# Designing a minibinder for the ribonuclease VapC

A proline near the C-terminus of the bacterial ribonuclease VapC offers a small, rigid, nonpolar surface, and three side chains of a 78-residue minibinder gather around it. The structures and binding outcomes described here are all computed predictions, not laboratory measurements.

Target sequence: MGLLLDSDVIIDHLNNKSDYLSSIVSISKEDLFISIINWSEIMYGIRKSKSPIKATKQFTSFIIDLDIKIFELDLKVADKFIDIKIDLEKKGTRLEDFDLIIASTAIVNNLTLITKNVKHFSRIPDIQIYPKITS

Starting binder: MLKLSNETLKKMYQEVVDLADEGLTEEQVYELRDKYGVSRTEIDSKGNTHNIFASDKAELIITIYGDGSVIAIQLKRL

Co-folded model of the target and the binder:
């Protein structure tokens, strides 16, 4: 069982706003992953920042130091994304496509999602979500 | 095997999500087992305990790591 890190958890960690990710890593022996969407969201913010070279180095060091693997958007993930999107449309639920692709990456690869948005992602069927840790 | 109505399981999942958003403890999982009745318990090869609450259409699964940490919640469609 592996852990998929949502962008918000990584961003807070890199900005020294939370020990949440460190707490989960200290408990868990699981492999760490991000989706290509998470990478893209973080890099978008980095390239718009005041210090993009420094922030890029910080982010790439974080990936290397924690041995984080990146899941690409392949046909299996895209197929799951389409199914979930249609299901949610039938229920009148509207979530952003990027969130659906992140969730589909977790579902297809049997990963548990770590996110600050537990309630938001809970509306997607079949997803495994890591409960928040009390501090 | 005990099973819940689909409506009750959905209500239970919302309660579990609300707890997970603040921090879900092993003690709260046992309170949920007392309140709703667990359908079955499975232990995987890594020693994780899966507490499974079932209806005709879905299973609510709450996973506890061997030391008592709650590490996953899932509403899995059947």
């Amino acid at each position: 069982m592996g852990l998929l890190l949502d962008s918000d958890v990584i961003i807070d960690h890199l900005n020294n706003k939370s020990d949440y990710l460190s707490s989960i890593v200290s408990i868990s022996k699981e492999d760490l992953f991000i989706s290509i969407i998470n990478w893209s969201e973080i890099m978008y913010g980095i390239r718009k920042s005041k210090s993009p070279i420094k922030a890029t180095k910080q982010f790439t060091s974080f990936i290397i130091d924690l041995d984080i693997k990146i899941f690409e958007l392949d046909l299996k993930v895209a197929d799951k994304f389409i199914d979930i999107k249609i299901d949610l449309e039938k229920k009148g639920t509207r979530l952003e496509d990027f969130d659906l692709i992140i969730a589909s990456t977790a579902i297809v690869n049997n990963l548990t999602l770590i996110t600050k948005n537990v309630k938001h992602f809970s509306r997607i069927p079949d997803i495994q979500i890591y409960p928040k840790i009390t501090s | 095997m005990l099973k819940l109505s689909n409506e009750t399981l959905k209500k239970m999942y919302q309660e579990v999500v609300d707890l997970a958003d603040e921090g879900l403890t092993e003690e709260q999982v046992y309170e949920l087992r007392d309140k709703y009745g667990v359908s079955r318990t499975e232990i995987d090869s890594k020693g994780n305990t899966h507490n499974i609450f079932a209806s005709d259409k879905a299973e609510l699964i709450i996973t506890i790591y061997g030391d008592g940490s709650v590490i996953a919640i899932q509403l899995k469609r059947l």

That proline is the target's Pro131, touched by binder residues Ala20, Leu24 and Val70. Beside it, the binder's fourth strand follows the target's terminal loop, with Ile73 and Leu75 making backbone hydrogen bonds to target Ile129 and Asp126. The binder's first helix rests against target Lys119 and Ser122. Each mutant is made from, and compared with, the baseline, meaning the best design so far. All mutations are in the binder.

Mutant 1. Ala72 to Met, in the fourth strand, greatly reduces predicted binding. The alanine only grazes target Thr112, Gln128, Ile129 and Pro131. With methionine, the binder cannot be placed reliably, so crowding by the longer side chain in this design is only a guess.

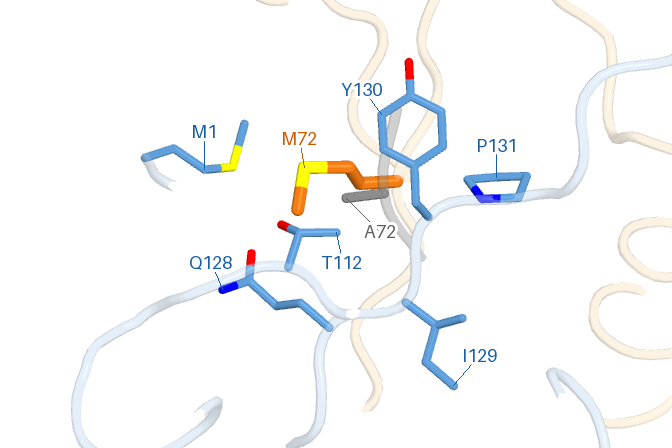
Ala72 to Met overlaid on the baseline pose, with the old side chain gray, the new one orange, and target residues including Thr112, Gln128 and Pro131 blue. Only one of the repeated predictions is pictured each time, with dashes for its possible hydrogen bonds; some don't hold up in repeat predictions, and the text doesn't count them.

Mutant 2. Gln74 to Met, on the same strand, makes the modelled interaction much weaker. Glutamine lies against target Gln128 and hydrogen-bonds to the backbone of Asp126. Methionine lacks the amide for that bond, but no dependable complex emerges to show whether this is the cause.

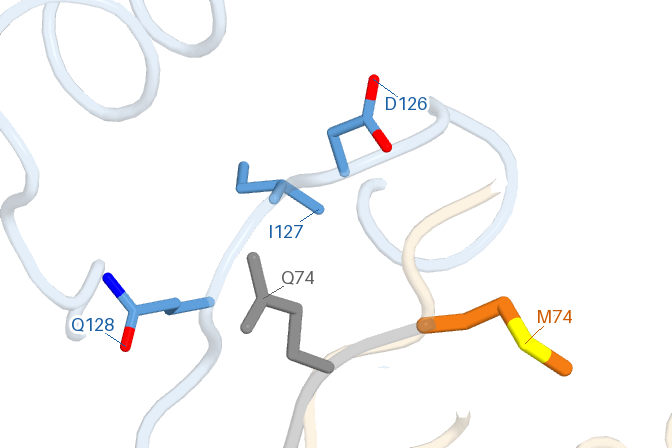
Gln74 to Met overlaid on the baseline pose, beside target Asp126, Ile127 and Gln128.

Mutant 3. With Val70 to Phe, in the loop before that strand, predicted binding is sharply reduced. Valine touches target Pro131, whereas the ring meets Met1, Leu3, Ser28, Thr112, Ile114 and Tyr130. Some hydrogen bonds appear elsewhere, but the binder loses its backbone bond and salt bridge to target Lys132 and its salt bridge to Glu30. Accommodating the ring may shift the binder off these partners.

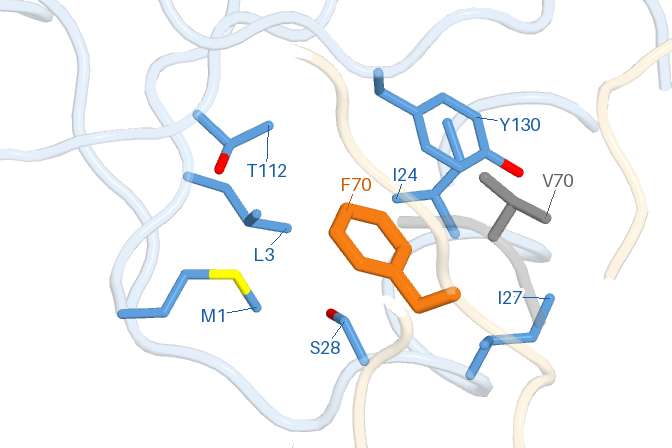
Val70 to Phe among target residues including Met1, Leu3, Ser28 and Tyr130.

Mutant 4. Ala20 to Tyr, in the first helix, leaves the modelled interaction far weaker. Alanine nestles against target Pro131 while its backbone bonds to that of Lys132. The mutant's placement is uncertain, but such a close approach probably leaves little room for an aromatic ring.

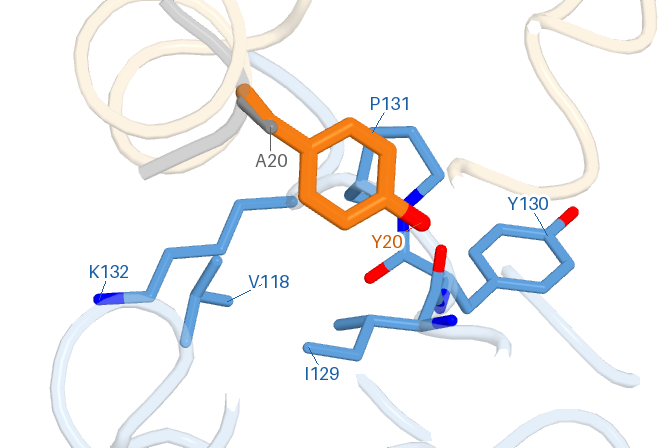
Ala20 to Tyr overlaid on the baseline pose, near target Val118, Pro131 and Lys132.

Mutant 5. Ile73 to Phe, in the fourth strand, brings a large reduction in predicted binding. Isoleucine both packs against target Ile129 and pairs with its backbone. Phenylalanine yields no trustworthy arrangement, which suggests that shape matters here as well as hydrophobicity.

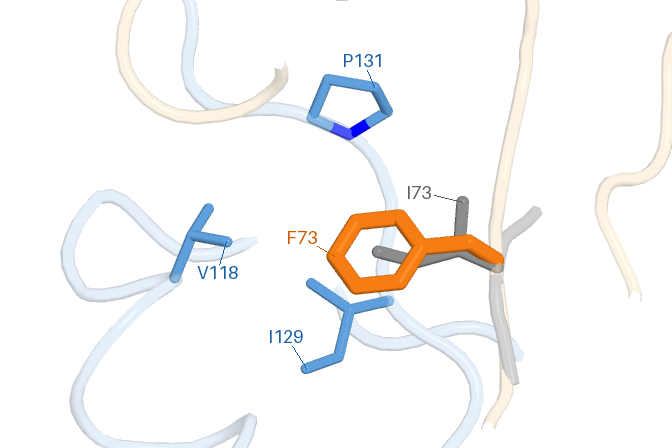
Ile73 to Phe with target Val118, Ile129 and Pro131.

Mutant 6. Ile71 to Leu and Lys76 to Ile, both in the fourth strand, together make the modelled interaction much weaker. Ile71 rests on target Tyr130, while Lys76 only skims Asp126. The mutant has no well-defined binding position, and the effects of the two mutations cannot be separated.

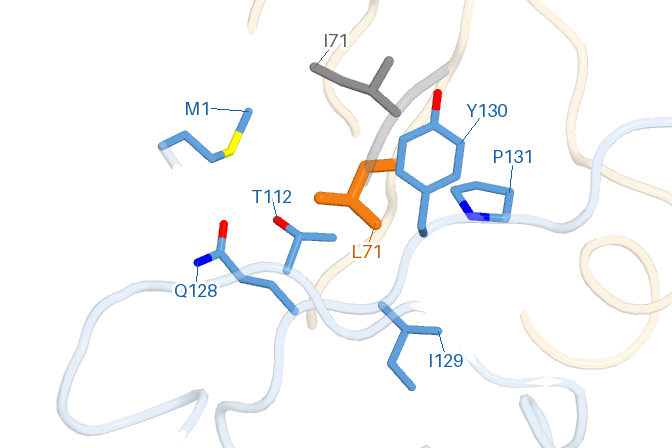
Ile71 to Leu overlaid on the baseline pose, near target Thr112, Tyr130 and Pro131.

Mutant 7. Tyr65 to Asn, in a loop, improves predicted binding. Both the large aromatic residue and the small polar one make only glancing contact with target Ile27, so the contacts do not explain the gain. Asn65 is carried forward in the new baseline.

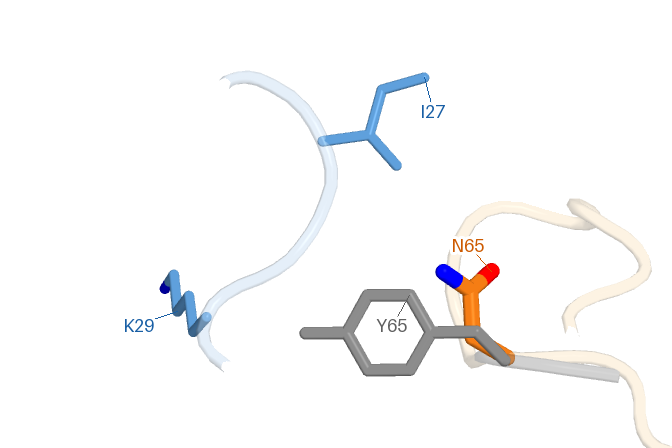
Tyr65 to Asn near target Ile27 and Lys29.

Mutant 8. After Leu24 to Glu, in the loop following the first helix, the modelled interaction gets far weaker. Leucine covers part of target Pro131; glutamate gives that up and merely brushes Ile133 and Thr134. Neighboring binder residues gain contacts with target Val118, Ile133 and Thr134, but these apparently cannot replace nonpolar packing on the proline.

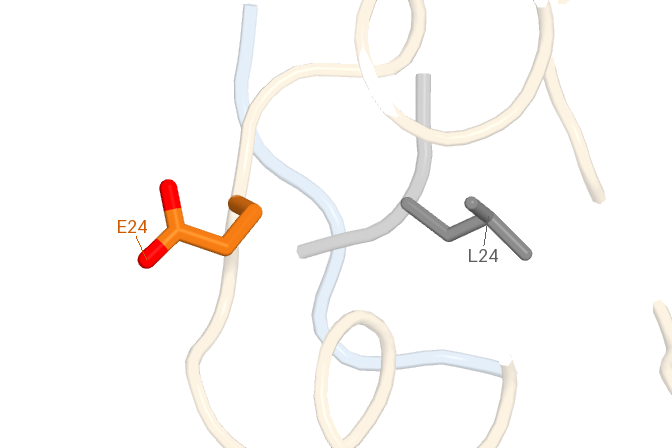
Leu24 to Glu, with the old binder overlaid on the new pose and no target residue close enough to draw.

Mutant 9. Gly23 to Gln, in the same loop, leaves predicted binding essentially unchanged. Glycine hardly reaches target Lys132 and Thr134, while glutamine forms a hydrogen bond to Thr134. That bond may do little more than replace bonds to water. The baseline keeps glycine.

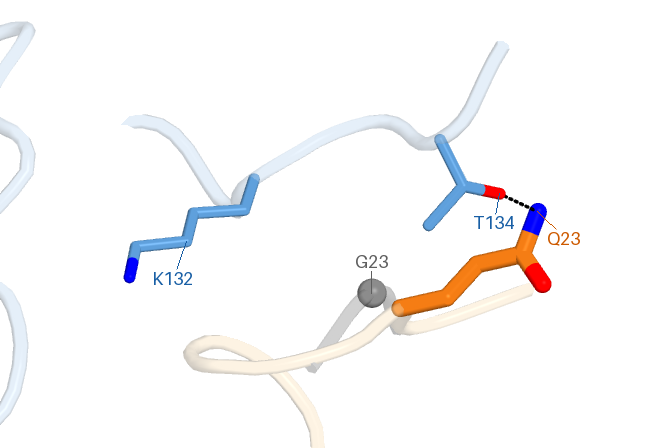
Gly23 to Gln beside target Lys132 and Thr134.

Mutant 10. Gln74 to Glu reduces predicted binding severely. Packing against target Gln128 survives, but the hydrogen bond to the Asp126 backbone disappears. Glutamate has nearly the shape of glutamine, so a likely problem is replacing a hydrogen-bond donor with a negative charge next to an acidic target residue.

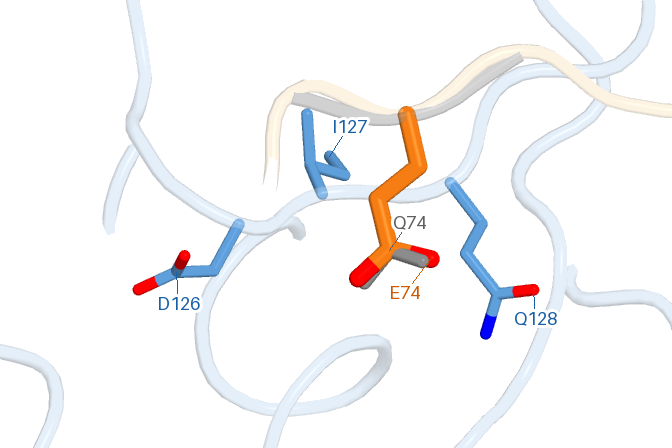
Gln74 to Glu alongside target Asp126, Ile127 and Gln128.

Mutant 11. Combining Ala72 to Pro with Ile73 to Phe makes the modelled interaction far weaker. The original pair lies along target Ile129, with Ile73 bonded to its backbone, and the mutant cannot be positioned with confidence. Proline generally suits strands poorly, but Phe73 is already damaging alone in mutant 5, so the proline's share is unknown.

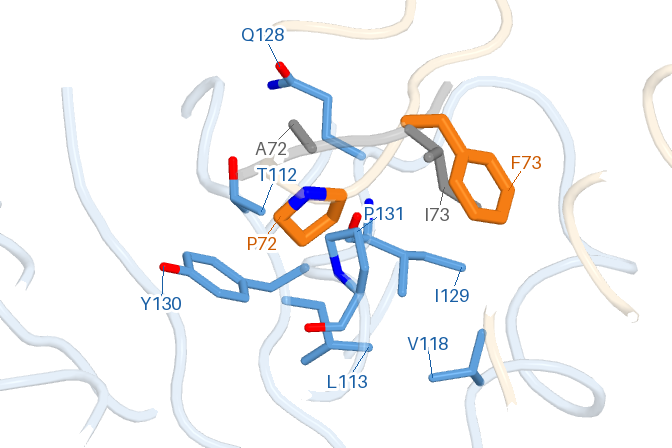
Ala72 to Pro and Ile73 to Phe overlaid on the baseline pose, near target Thr112, Val118, Ile129 and Pro131.

Mutant 12. Combining Ser69 to Tyr, in the loop before the fourth strand, with Ala72 to Met makes the modelled interaction stronger. Tyrosine settles against target Ile27, which serine scarcely reaches, and methionine replaces alanine's light contacts with packing on Thr112 and Gln128. The fuller packing plausibly helps, though neither mutation can take sole credit. Met72 alone is very unfavorable in mutant 1, so its effect seems to depend on Tyr69, Asn65 or both. Both mutations join the baseline.

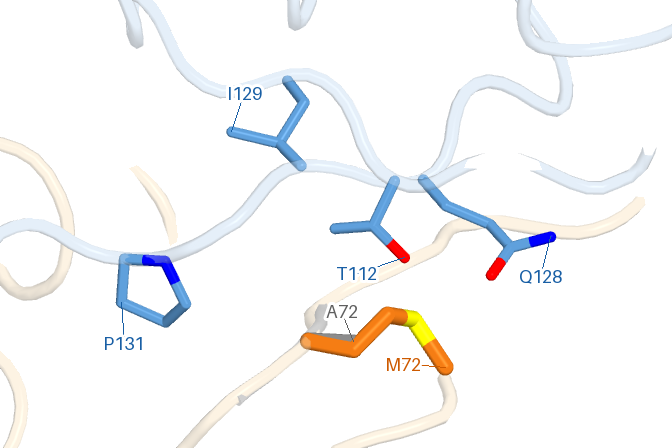
Ala72 to Met with target Thr112, Gln128, Ile129 and Pro131.

Mutant 13. With Leu2 to Phe near the N-terminus and Glu31 to Ala in the second helix, predicted binding stays about the same. Neither position has a consistent target contact before or after, which fits the lack of effect. Neither mutation is kept.

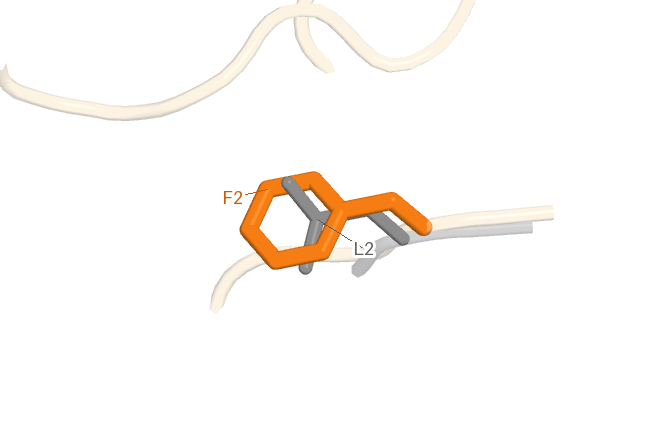
Leu2 to Phe, with no target residue near enough to draw.

Mutant 14. Val17 to Trp, in the first helix, reduces predicted binding. Valine sits against target Lys119 and Ser122, while tryptophan spans Val118, Ser122, Ile129 and Pro131. Among other shifts, binder Asp21 trades packing on Lys119 for a salt bridge, and binder Ala20 loses both its Pro131 contact and its backbone bond to Lys132. The bulky ring may pry that part of the helix away.

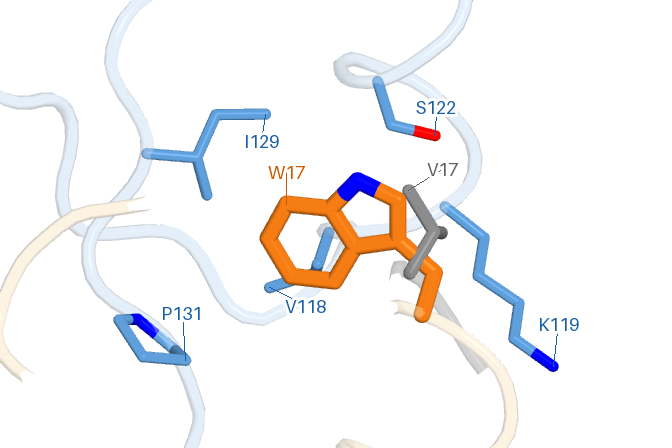
Val17 to Trp among target Val118, Lys119, Ser122, Ile129 and Pro131.

Mutant 15. Gln74 to Val leaves the modelled interaction about as strong as before. The hydrogen bond to the target's Asp126 backbone is lost, but valine packs against Asp126, Ile127 and Gln128. The bond thus appears dispensable in this baseline, perhaps offset by the packing and by valine's preference for strands. Gln74 stays.

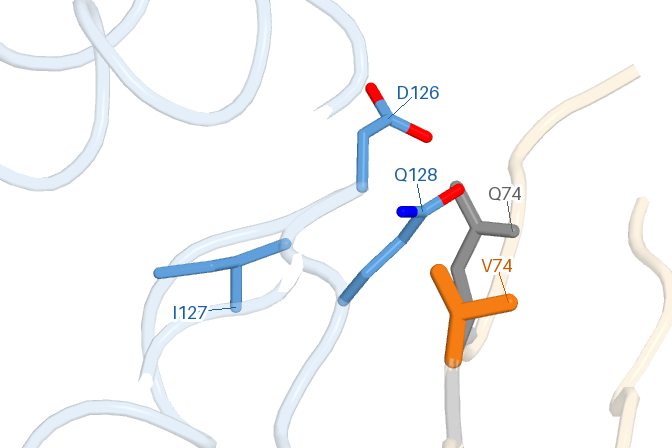
Gln74 to Val next to target Asp126, Ile127 and Gln128.

Mutant 16. Tyr13 to Met, in the first helix, together with Gln74 to Met reduces predicted binding. Tyrosine lies against target Ser122 and hydrogen-bonds to its backbone, whereas Met13 only grazes it. Met74 exchanges glutamine's hydrogen bond for packing along target Asp126, Ile127 and Gln128, and binder Arg77 stops packing against Asp126. Losing the tyrosine may matter, but Met74 is also unfavorable in mutant 2, so either mutation could be responsible.

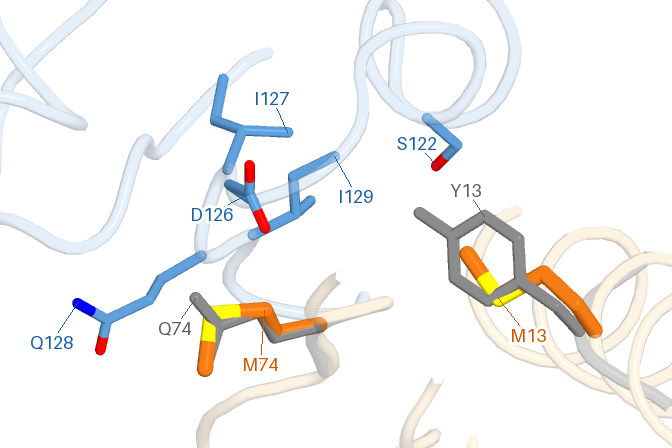
Tyr13 to Met and Gln74 to Met near target Ser122, Asp126, Ile127 and Gln128.

The best design overall is mutant 12, which carries Tyr65 to Asn, Ser69 to Tyr and Ala72 to Met. Its predicted binding is improved over the start, and its interface is modelled with confidence.

Final binder: MLKLSNETLKKMYQEVVDLADEGLTEEQVYELRDKYGVSRTEIDSKGNTHNIFASDKAELIITINGDGYVIMIQLKRL

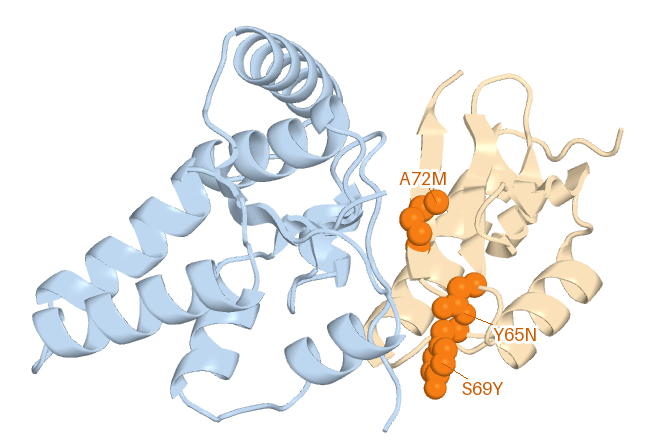
The whole final complex, with the target pale blue, the binder pale orange and the side chains that differ from the start as orange spheres.

Against this target, the predictions favor a strand that pairs with the terminal loop, using the backbones of binder Ile73 and Leu75 to hold target Ile129 and Asp126, with binder Ile71 against Tyr130. Position 73 prefers isoleucine to phenylalanine. Position 74 accepts glutamine or, in the final background, valine, while designs with glutamate or methionine there fare worse.

Around target Pro131, the models favor nonpolar side chains of modest size: alanine at binder position 20, leucine at 24 and valine at 70, with another valine nearby at 17. They disfavor a negative charge at 24 and the large rings tried at 17, 20 and 70. At 17 and 70, those rings touch more of the target but cost the backbone bond to Lys132.

Added bulk is favored where small residues make only light contact, but only as the tested pair of Tyr69 and Met72, in a binder with Asn65. The best design also keeps Tyr13 on target Ser122 and salt bridges from binder Asp18 to Lys119, Asp21 to Lys132, Lys46 to Glu30, and Arg77 to Asp87 and Asp126, although none is tested on its own. Overall, the predictions favor adding packing while leaving the backbone pairing and the close fit around Pro131 intact.